# Changing a minibinder against an RND efflux system protein

The target was a protein of an RND efflux system from Enterobacteriaceae.

Target sequence: MGSSVSAPFIQWNTVQLTVEQASVKVQQEAVNFRRTAYTALSEVDNAMEKRLNADEQRDRLLQTLQLGEQRLALTGSRYRSGAVDYQTLLNAQDALLDVQNSLAQNQYDYLYATLQLWLAQGGINPQQRTSQNESQ

Starting binder sequence: MEKDFKDFLKKIAEKAQKSGGAAELKKILERFEQANKELQELNKENPNKTDKRQRKKRQLQDKQILVPLLMQLIELLS

The two are predicted to dock like this:
């Protein structure tokens, strides 16, 4: 700690330079720590948003899947009776395949964001944390 | 991101080496890596080179493999 020293003409260029270099290193370490902390907080926010977005889309995709399954079943029956052509059946199959891919991607995104959240929090299971979250 | 997932896998491998769950984790990661590699290749394919419907079927198959593996990883960590 500086204290009340008032010796303005003591020339210790080597000592003063060494103190200034140590101060710069401490400041650099503080900046690096702060950057690391901001990055970790940003990663938590990003993972939480991805997880919420996937959750919000899930119900809509499930409803679309059910409708696609119903469309394919109806179209299949009509194709076997000659009421619609083969291209119409293929279109119904393609639409269902697209919805199935979207739902699988949605499930993947949710789970991947859950893992990203755990990684950003240092590998602590968010579902088992209780007391530490209170202080926030 | 792919970088974050690789870092996560490294942490899991280190933990499993200490705790004795390494054989199950290794099996999960090998299956995950295989399906993920194919999915990445399918996502990069030129649409004009491949039957679009067949590509979508393979993408769905890979995702249907990856989703349960992610669930197993989450369970292993909990």
């Amino acid at each position: 700690m500086g204290s009340s020293v008032s010796a303005p003409f003591i020339q210790w260029n080597t000592v003063q330079l060494t103190v200034e270099q140590a101060s710069v290193k401490v400041q650099q370490e503080a900046v690096n720590f702060r950057r690391t902390a901001y990055t970790a907080l940003s990663e938590v926010d990003n993972a939480m948003e991805k997880r919420l977005n996937a959750d919000e889309q899930r119900d809509r995709l499930l409803q679309t899947l059910q409708l696609g399954e119903q469309r394919l079943a109806l179209t299949g029956s009509r194709y076997r009776s000659g009421a619609v052509d083969y291209q119409t059946l293929l279109n119904a199959q393609d639409a269902l395949l697209d919805v199935q891919n979207s739902l699988a991607q949605n499930q993947y995104d949710y789970l991947y964001a859950t893992l990203q959240l755990w990684l950003a929090q240092g590998g602590i299971n968010p579902q088992q944390r209780t007391s530490q979250n209170e202080s926030q | 991101m792919e970088k974050d997932f690789k870092d996560f896998l490294k942490k899991i491998a280190e933990k499993a080496q200490k705790s004795g769950g390494a054989a199950e984790l290794k099996k999960i990661l090998e299956r995950f890596e295989q399906a993920n590699k194919e999915l990445q290749e399918l996502n990069k394919e030129n649409p004009n080179k491949t039957d679009k419907r067949q590509r979508k079927k393979r993408q769905l198959q890979d995702k249907q493999i990856l989703v349960p593996l992610l669930m197993q990883l989450i369970e292993l960590l909990s």

All structures and binding effects described here were computed, not measured.

1. The first round applied L70Y and L77D to the starting design, the initial baseline. Binder L70 had rested against target Y108 and L111, and binder L77 against target W118. The variant was predicted to bind far more loosely and was dropped. It could not be placed reliably on the target, so its contacts were unknown. A bulkier ring at 70 or a charge beside tryptophan may have disrupted hydrophobic packing.

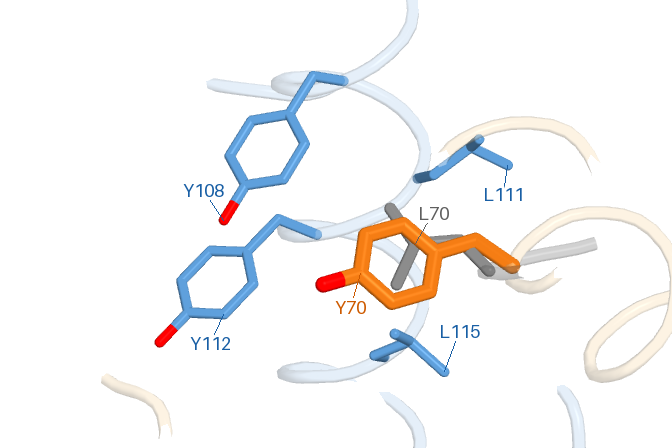
Binder change L70Y near target Y108, L111, Y112 and L115, with the old side chain gray, the new one orange and target residues blue. The close-ups each come from a single predicted structure, whose polar contacts are dashed; the text counts only contacts that most of the models share.

2. Next came L66H and S78K. Binder L66 had leaned on target Y108, while binder S78 had only grazed target N125. Predicted affinity fell sharply, and the baseline stood. Both new residues kept those contacts; elsewhere, binder I12 gained target W118 and binder L60 lost target L97. Polar histidine may have suited the tyrosine ring less well than leucine, though its effect was not isolated.

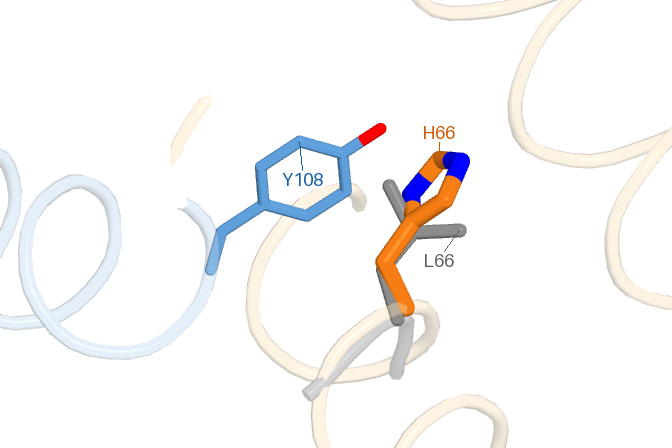
Binder change L66H beside target Y108.

3. This round paired T50K with R53K. Binder T50, in a loop, had no lasting target contact, whereas binder R53 had packed against and hydrogen-bonded to target Q93 and formed a salt bridge with target D94. The variant was predicted to bind about as well as the baseline and was not adopted. Binder K53 merely brushed target L90, Q93 and L97, but binder K56 picked up a salt bridge to target D94, perhaps compensating.

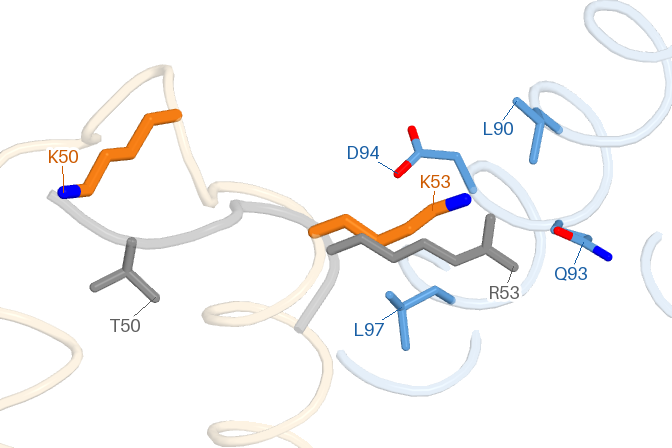
Binder changes R53K and T50K with target L90, Q93, D94 and L97.

4. N36H was combined with I74V. Binder N36 had lightly touched target Y108, and binder I74 had nestled among target L111, T114, L115 and W118. In the prediction, the pair looked like a wash, so the baseline stayed. Binder H36 remained a marginal contact, and the shorter V74 reached only target T114 and L115. This suggested that some packing at position 74 was dispensable.

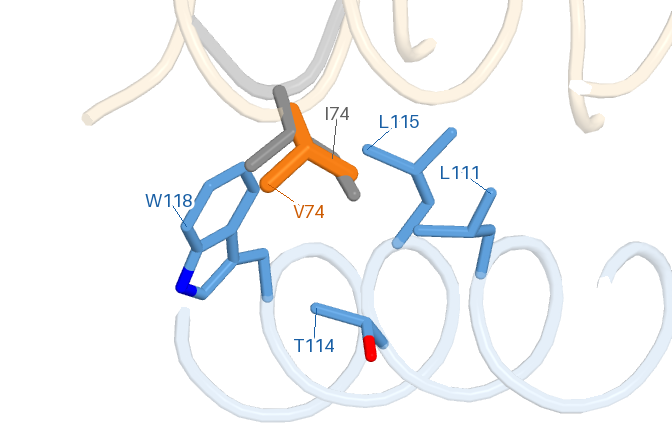
Binder change I74V among target L111, T114, L115 and W118.

5. The changes here were F8W and L60M. Binder F8 had lain against target L115 and L119, and binder L60 against target L97, Q100 and N101. The pair was predicted to strongly disfavor complex formation and was discarded. No dependable bound arrangement emerged, so contacts could not explain why. Tryptophan may have been too large for its site, or flexible methionine a poor substitute for leucine.

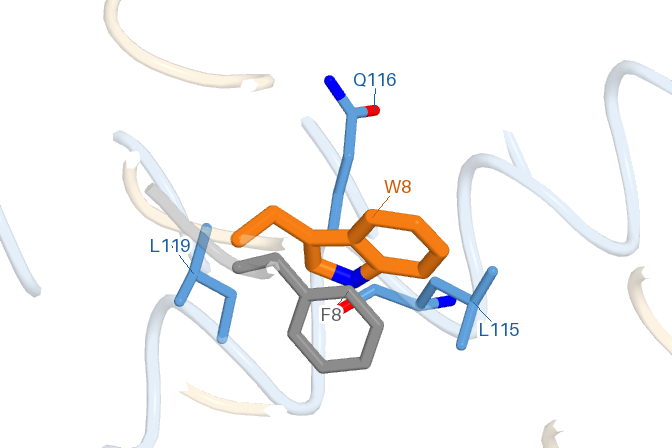
Binder change F8W, overlaid on the baseline's pose, near target L115, Q116 and L119.

6. R53L and L66F followed. Binder R53 had bonded to target Q93 and D94, and binder L66 had contacted target Y108. For modelled binding, the pair was harmful and was not kept. Binder L53 packed against target D94 and L97, and binder F66 stayed on target Y108. Binder K52 and K56 formed salt bridges to target D94, while binder L60 lost target L97. A nonpolar group beside an acid, or extra bulk at 66, could have been responsible.

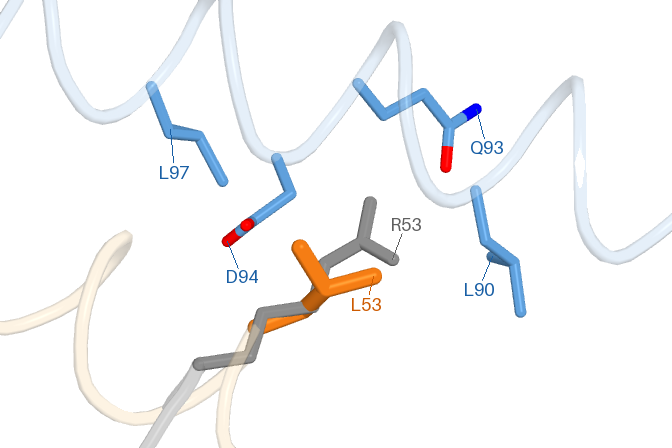
Binder change R53L with target L90, Q93, D94 and L97.

7. This round introduced F8L and I74L. Binder F8 had covered target L115 and L119, and binder I74 target L111, T114, L115 and W118. Computed binding was much looser than for the baseline, which remained. Binder L8 made no persistent contact, and binder L74 held only target T114 and L115. The binder shifted, bringing its L25 and L29 onto the target leucines that F8 had covered. The phenylalanine may have helped set its position.

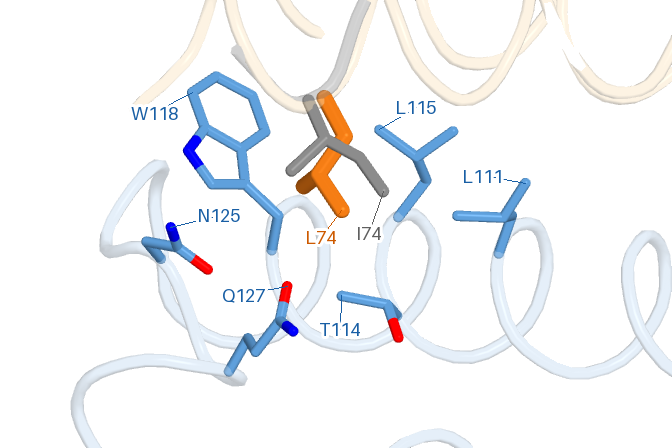
Binder change I74L near target L111, T114, L115 and W118.

8. K56I was tried with L70I. Binder K56 had packed against target L97, with a salt bridge to target D98 and a backbone hydrogen bond to target N101; binder L70 had touched target Y108 and L111. Predicted affinity dropped steeply, and neither change was retained. Binder I70 kept its partners, but binder I56 offered only packing against target L97 and N101. The binder moved, and its L60 lost those same residues. Removing the charge opposite target D98 plausibly contributed.

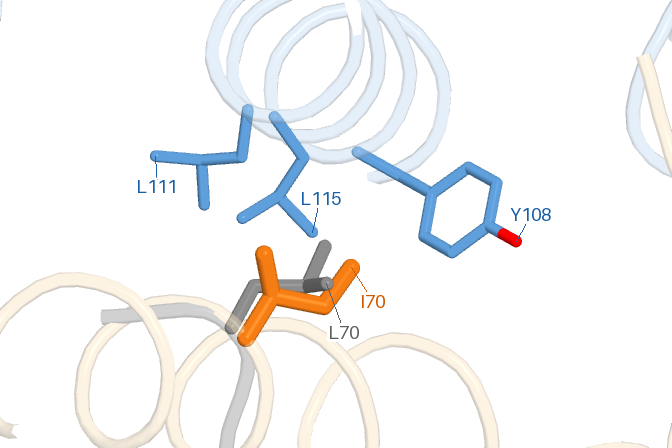
Binder change L70I near target Y108, L111 and L115, with the old binder overlaid on the new pose.

9. Next were F8E and Q59H. Binder F8 had sat on target L115 and L119, while binder Q59 had skimmed target N101. The variant was expected to bind far less avidly than the baseline and was set aside. The binder adopted a different pose, in which its H59 hydrogen-bonded to target N101 and its E8 had no stable partner. A charged carboxylate was probably ill suited to the target's leucine patch.

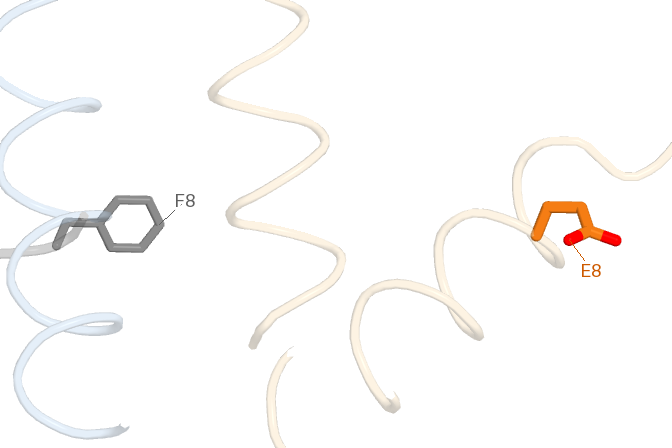
Binder change F8E, with the old binder overlaid on the new pose and no target residue near enough to draw.

10. K56R was paired with L60M. Binder K56 had engaged target L97, D98 and N101, and binder L60 target L97, Q100 and N101. The prediction looked like a long step backward, leaving the baseline in place. Binder M60 kept the same partners, and binder R56 kept the packing and salt bridge but lacked the backbone hydrogen bond. That small difference hardly explained the result. L60M had also appeared in round 5, making it suspect, although it was not tested alone.

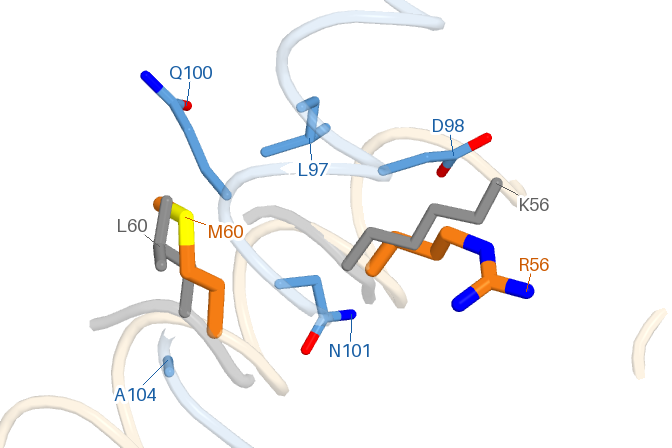
Binder changes L60M and K56R with target L97, D98, Q100 and N101.

11. This round made K63Y and V67W. Binder K63 had hydrogen-bonded to target N101 and Q105 and packed against target A104 and Q105; binder V67 had met target Q107 and Y108. The calculation indicated that the pair heavily disfavored complex formation, and it was rejected. The variant had no trustworthy placement from which to read contacts. Large aromatic rings in the middle of the interface may have held the helices apart.

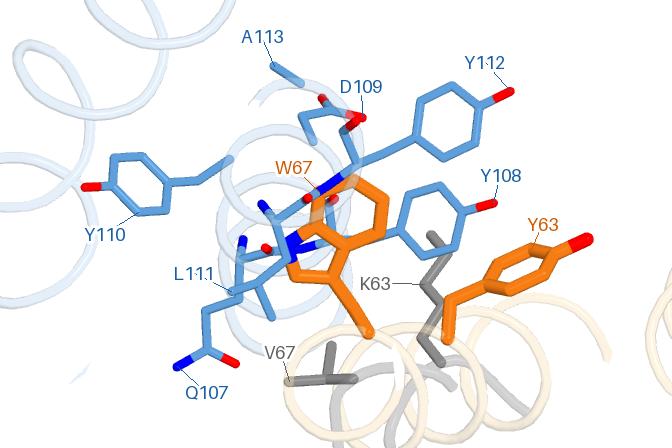
Binder changes K63Y and V67W, overlaid on the baseline's pose, near target Q107, Y108, L111 and Y112.

12. K3G and L73I altered the binder's first and third helices, where neither old residue had made regular contact with the target. For predicted binding, the pair was beneficial, and it entered the baseline. Binder G3 remained without a partner, but binder I73 now packed against target L115. Isoleucine branches closer to the backbone than leucine and may have filled the edge of this hydrophobic patch better, though a contribution from K3G could not be excluded.

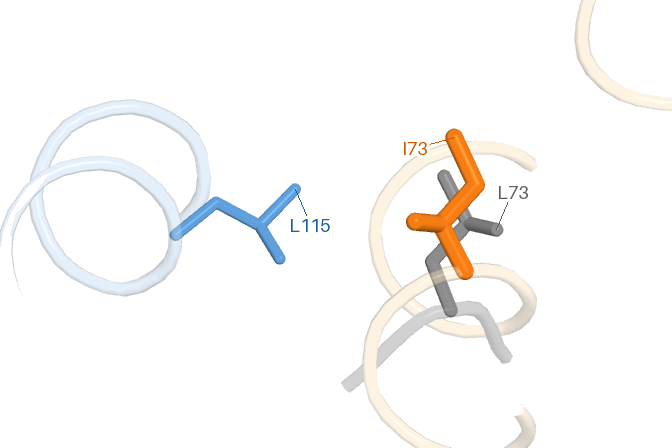
Binder change L73I beside target L115.

13. V67F and I74L were made on the updated baseline. There, binder V67 had touched target Q107 and Y108, and binder I74 target L111, T114 and L115. The variant was modelled as a far looser binder and was dropped. Binder F67 kept target Q107 but traded Y108 for L111, while binder L74 lost target L111. As in round 11, an aromatic side chain may have been too bulky at 67, but leucine at 74 was also suspect after round 7.

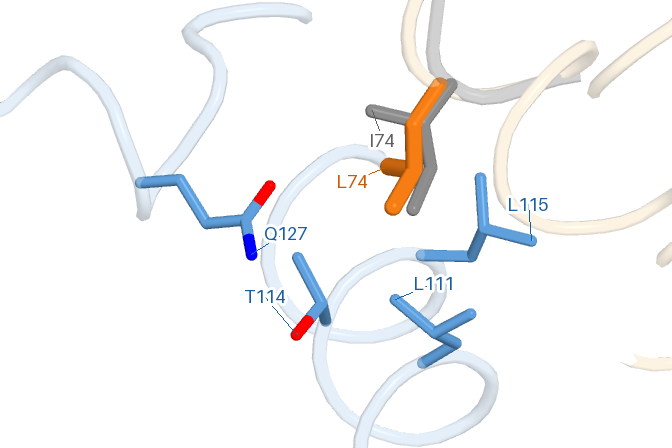
Binder change I74L with target L111, T114, L115 and Q127.

14. D4I came with I74M. Binder D4 had just reached target Y112, and binder I74 had rested on target L111, T114 and L115. Computed affinity went down, so the baseline held. Binder I4 had no consistent contact, while binder M74 kept the old partners and added target Q127. These contacts did not account for the decline, though immobilizing a flexible methionine may have carried a cost.

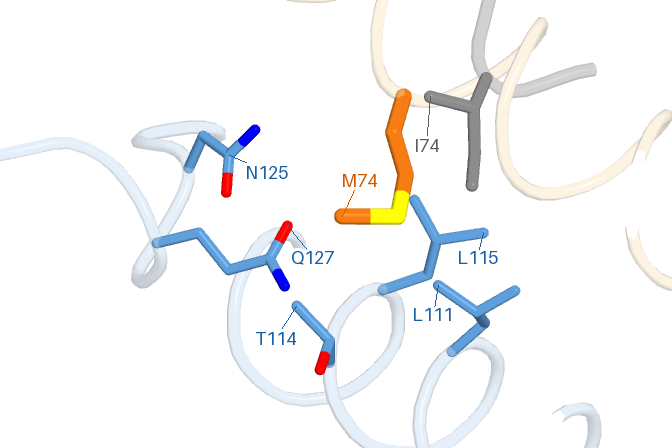
Binder change I74M near target L111, T114, L115 and Q127.

15. L66I was combined with I74W. Binder L66 had lain against target Y108, and binder I74 against target L111, T114 and L115. The variant was predicted to bind more avidly and became the baseline. Binder I66 stayed on target Y108, although binder F32 lost that contact. Binder W74 kept target T114 and L115 and exchanged L111 for W118. Its broad, rigid ring may have suited the target's tryptophan, but the gain could only be assigned to the pair.

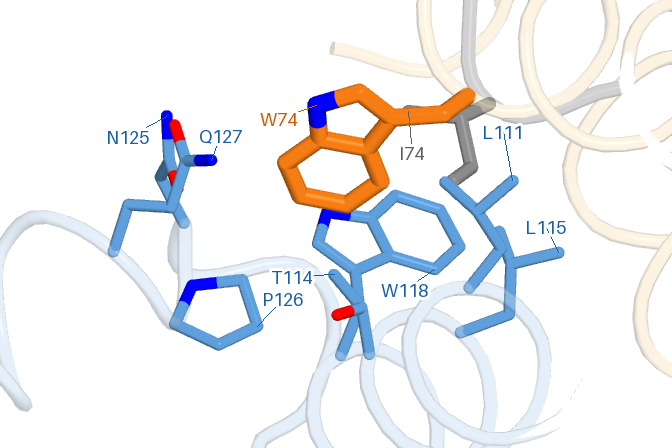
Binder change I74W among target L111, T114, L115 and W118.

16. This round joined R53M and V67F. Binder R53 had bonded to target Q93 and D94, and binder V67 had contacted target Q107 and Y108. In the model, this looked like a major setback, and it was not carried forward. Binder M53 packed against target L90, Q93 and L97 without polar bonds, and binder F67 again left target Y108 for L111. The binder shifted, its F5 losing target Y112. The repeat pointed to crowding at 67, with the lost charge at 53 possibly adding to it.

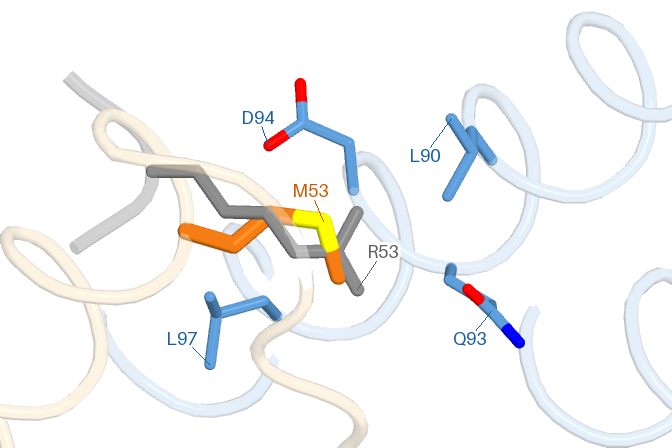
Binder change R53M with target L90, Q93, D94 and L97.

17. D4E was tried with L9M. Binder D4 had made glancing contact with target Y112, and binder L9 had no regular partner. The pair was predicted to leave complex formation essentially unaffected, and the baseline was retained. The longer binder E4 hydrogen-bonded to target Q116, while binder M9 still had no lasting contact. The new bond may have done little more than replace bonds to water.

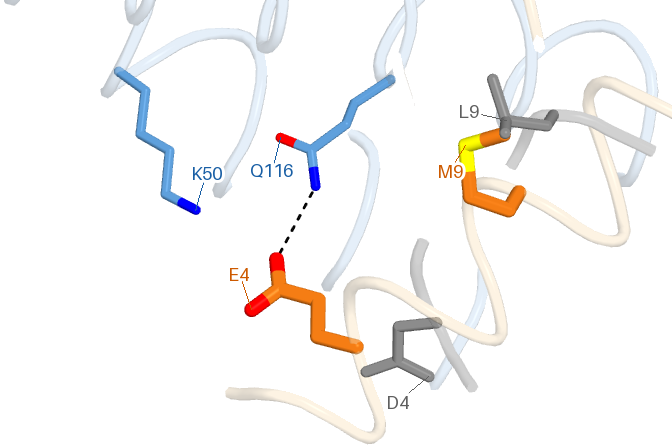
Binder changes D4E and L9M with target K50 and Q116.

The best design overall came from round 15. It carried K3G, L66I, L73I and I74W, had a confidently modelled interface, and was predicted to bind far better than the starting design.

Final binder sequence: MEGDFKDFLKKIAEKAQKSGGAAELKKILERFEQANKELQELNKENPNKTDKRQRKKRQLQDKQIIVPLLMQIWELLS

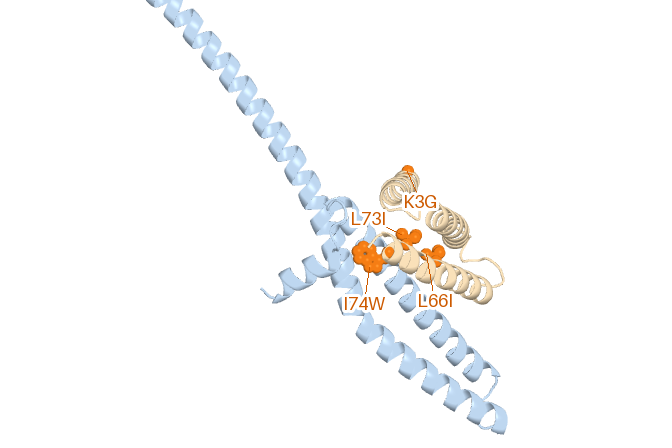
The whole final complex, with the target pale blue, the binder pale orange and the side chains that differ from the start as orange spheres.

The predictions favored a binder whose third helix matched a polar stretch of the target at one end and a hydrophobic patch at the other. At the polar end, they favored positive charges at binder 53 and 56 opposite target D94 and D98, with lysine tolerated at 53. Alongside these, binder L60 covered target L97, and binder K63 hydrogen-bonded to target N101 and Q105. In the middle, the preference was for aliphatic side chains, binder I66, V67, L70 and M71, around target Y108 and L111. The patch of target L115, W118 and L119 was best served by binder I73, W74 and L77, together with F8 from the first helix.

The predictions argued against aromatic bulk at binder 63, 66, 67 and 70, acids at 8 and 77, and nonpolar replacements at 53 and 56. Even conservative changes such as F8W, F8L, K56R, L60M, I74L and I74M appeared only in variants with weaker predicted binding. Because every change was made alongside another, each of these single-position preferences remained an inference.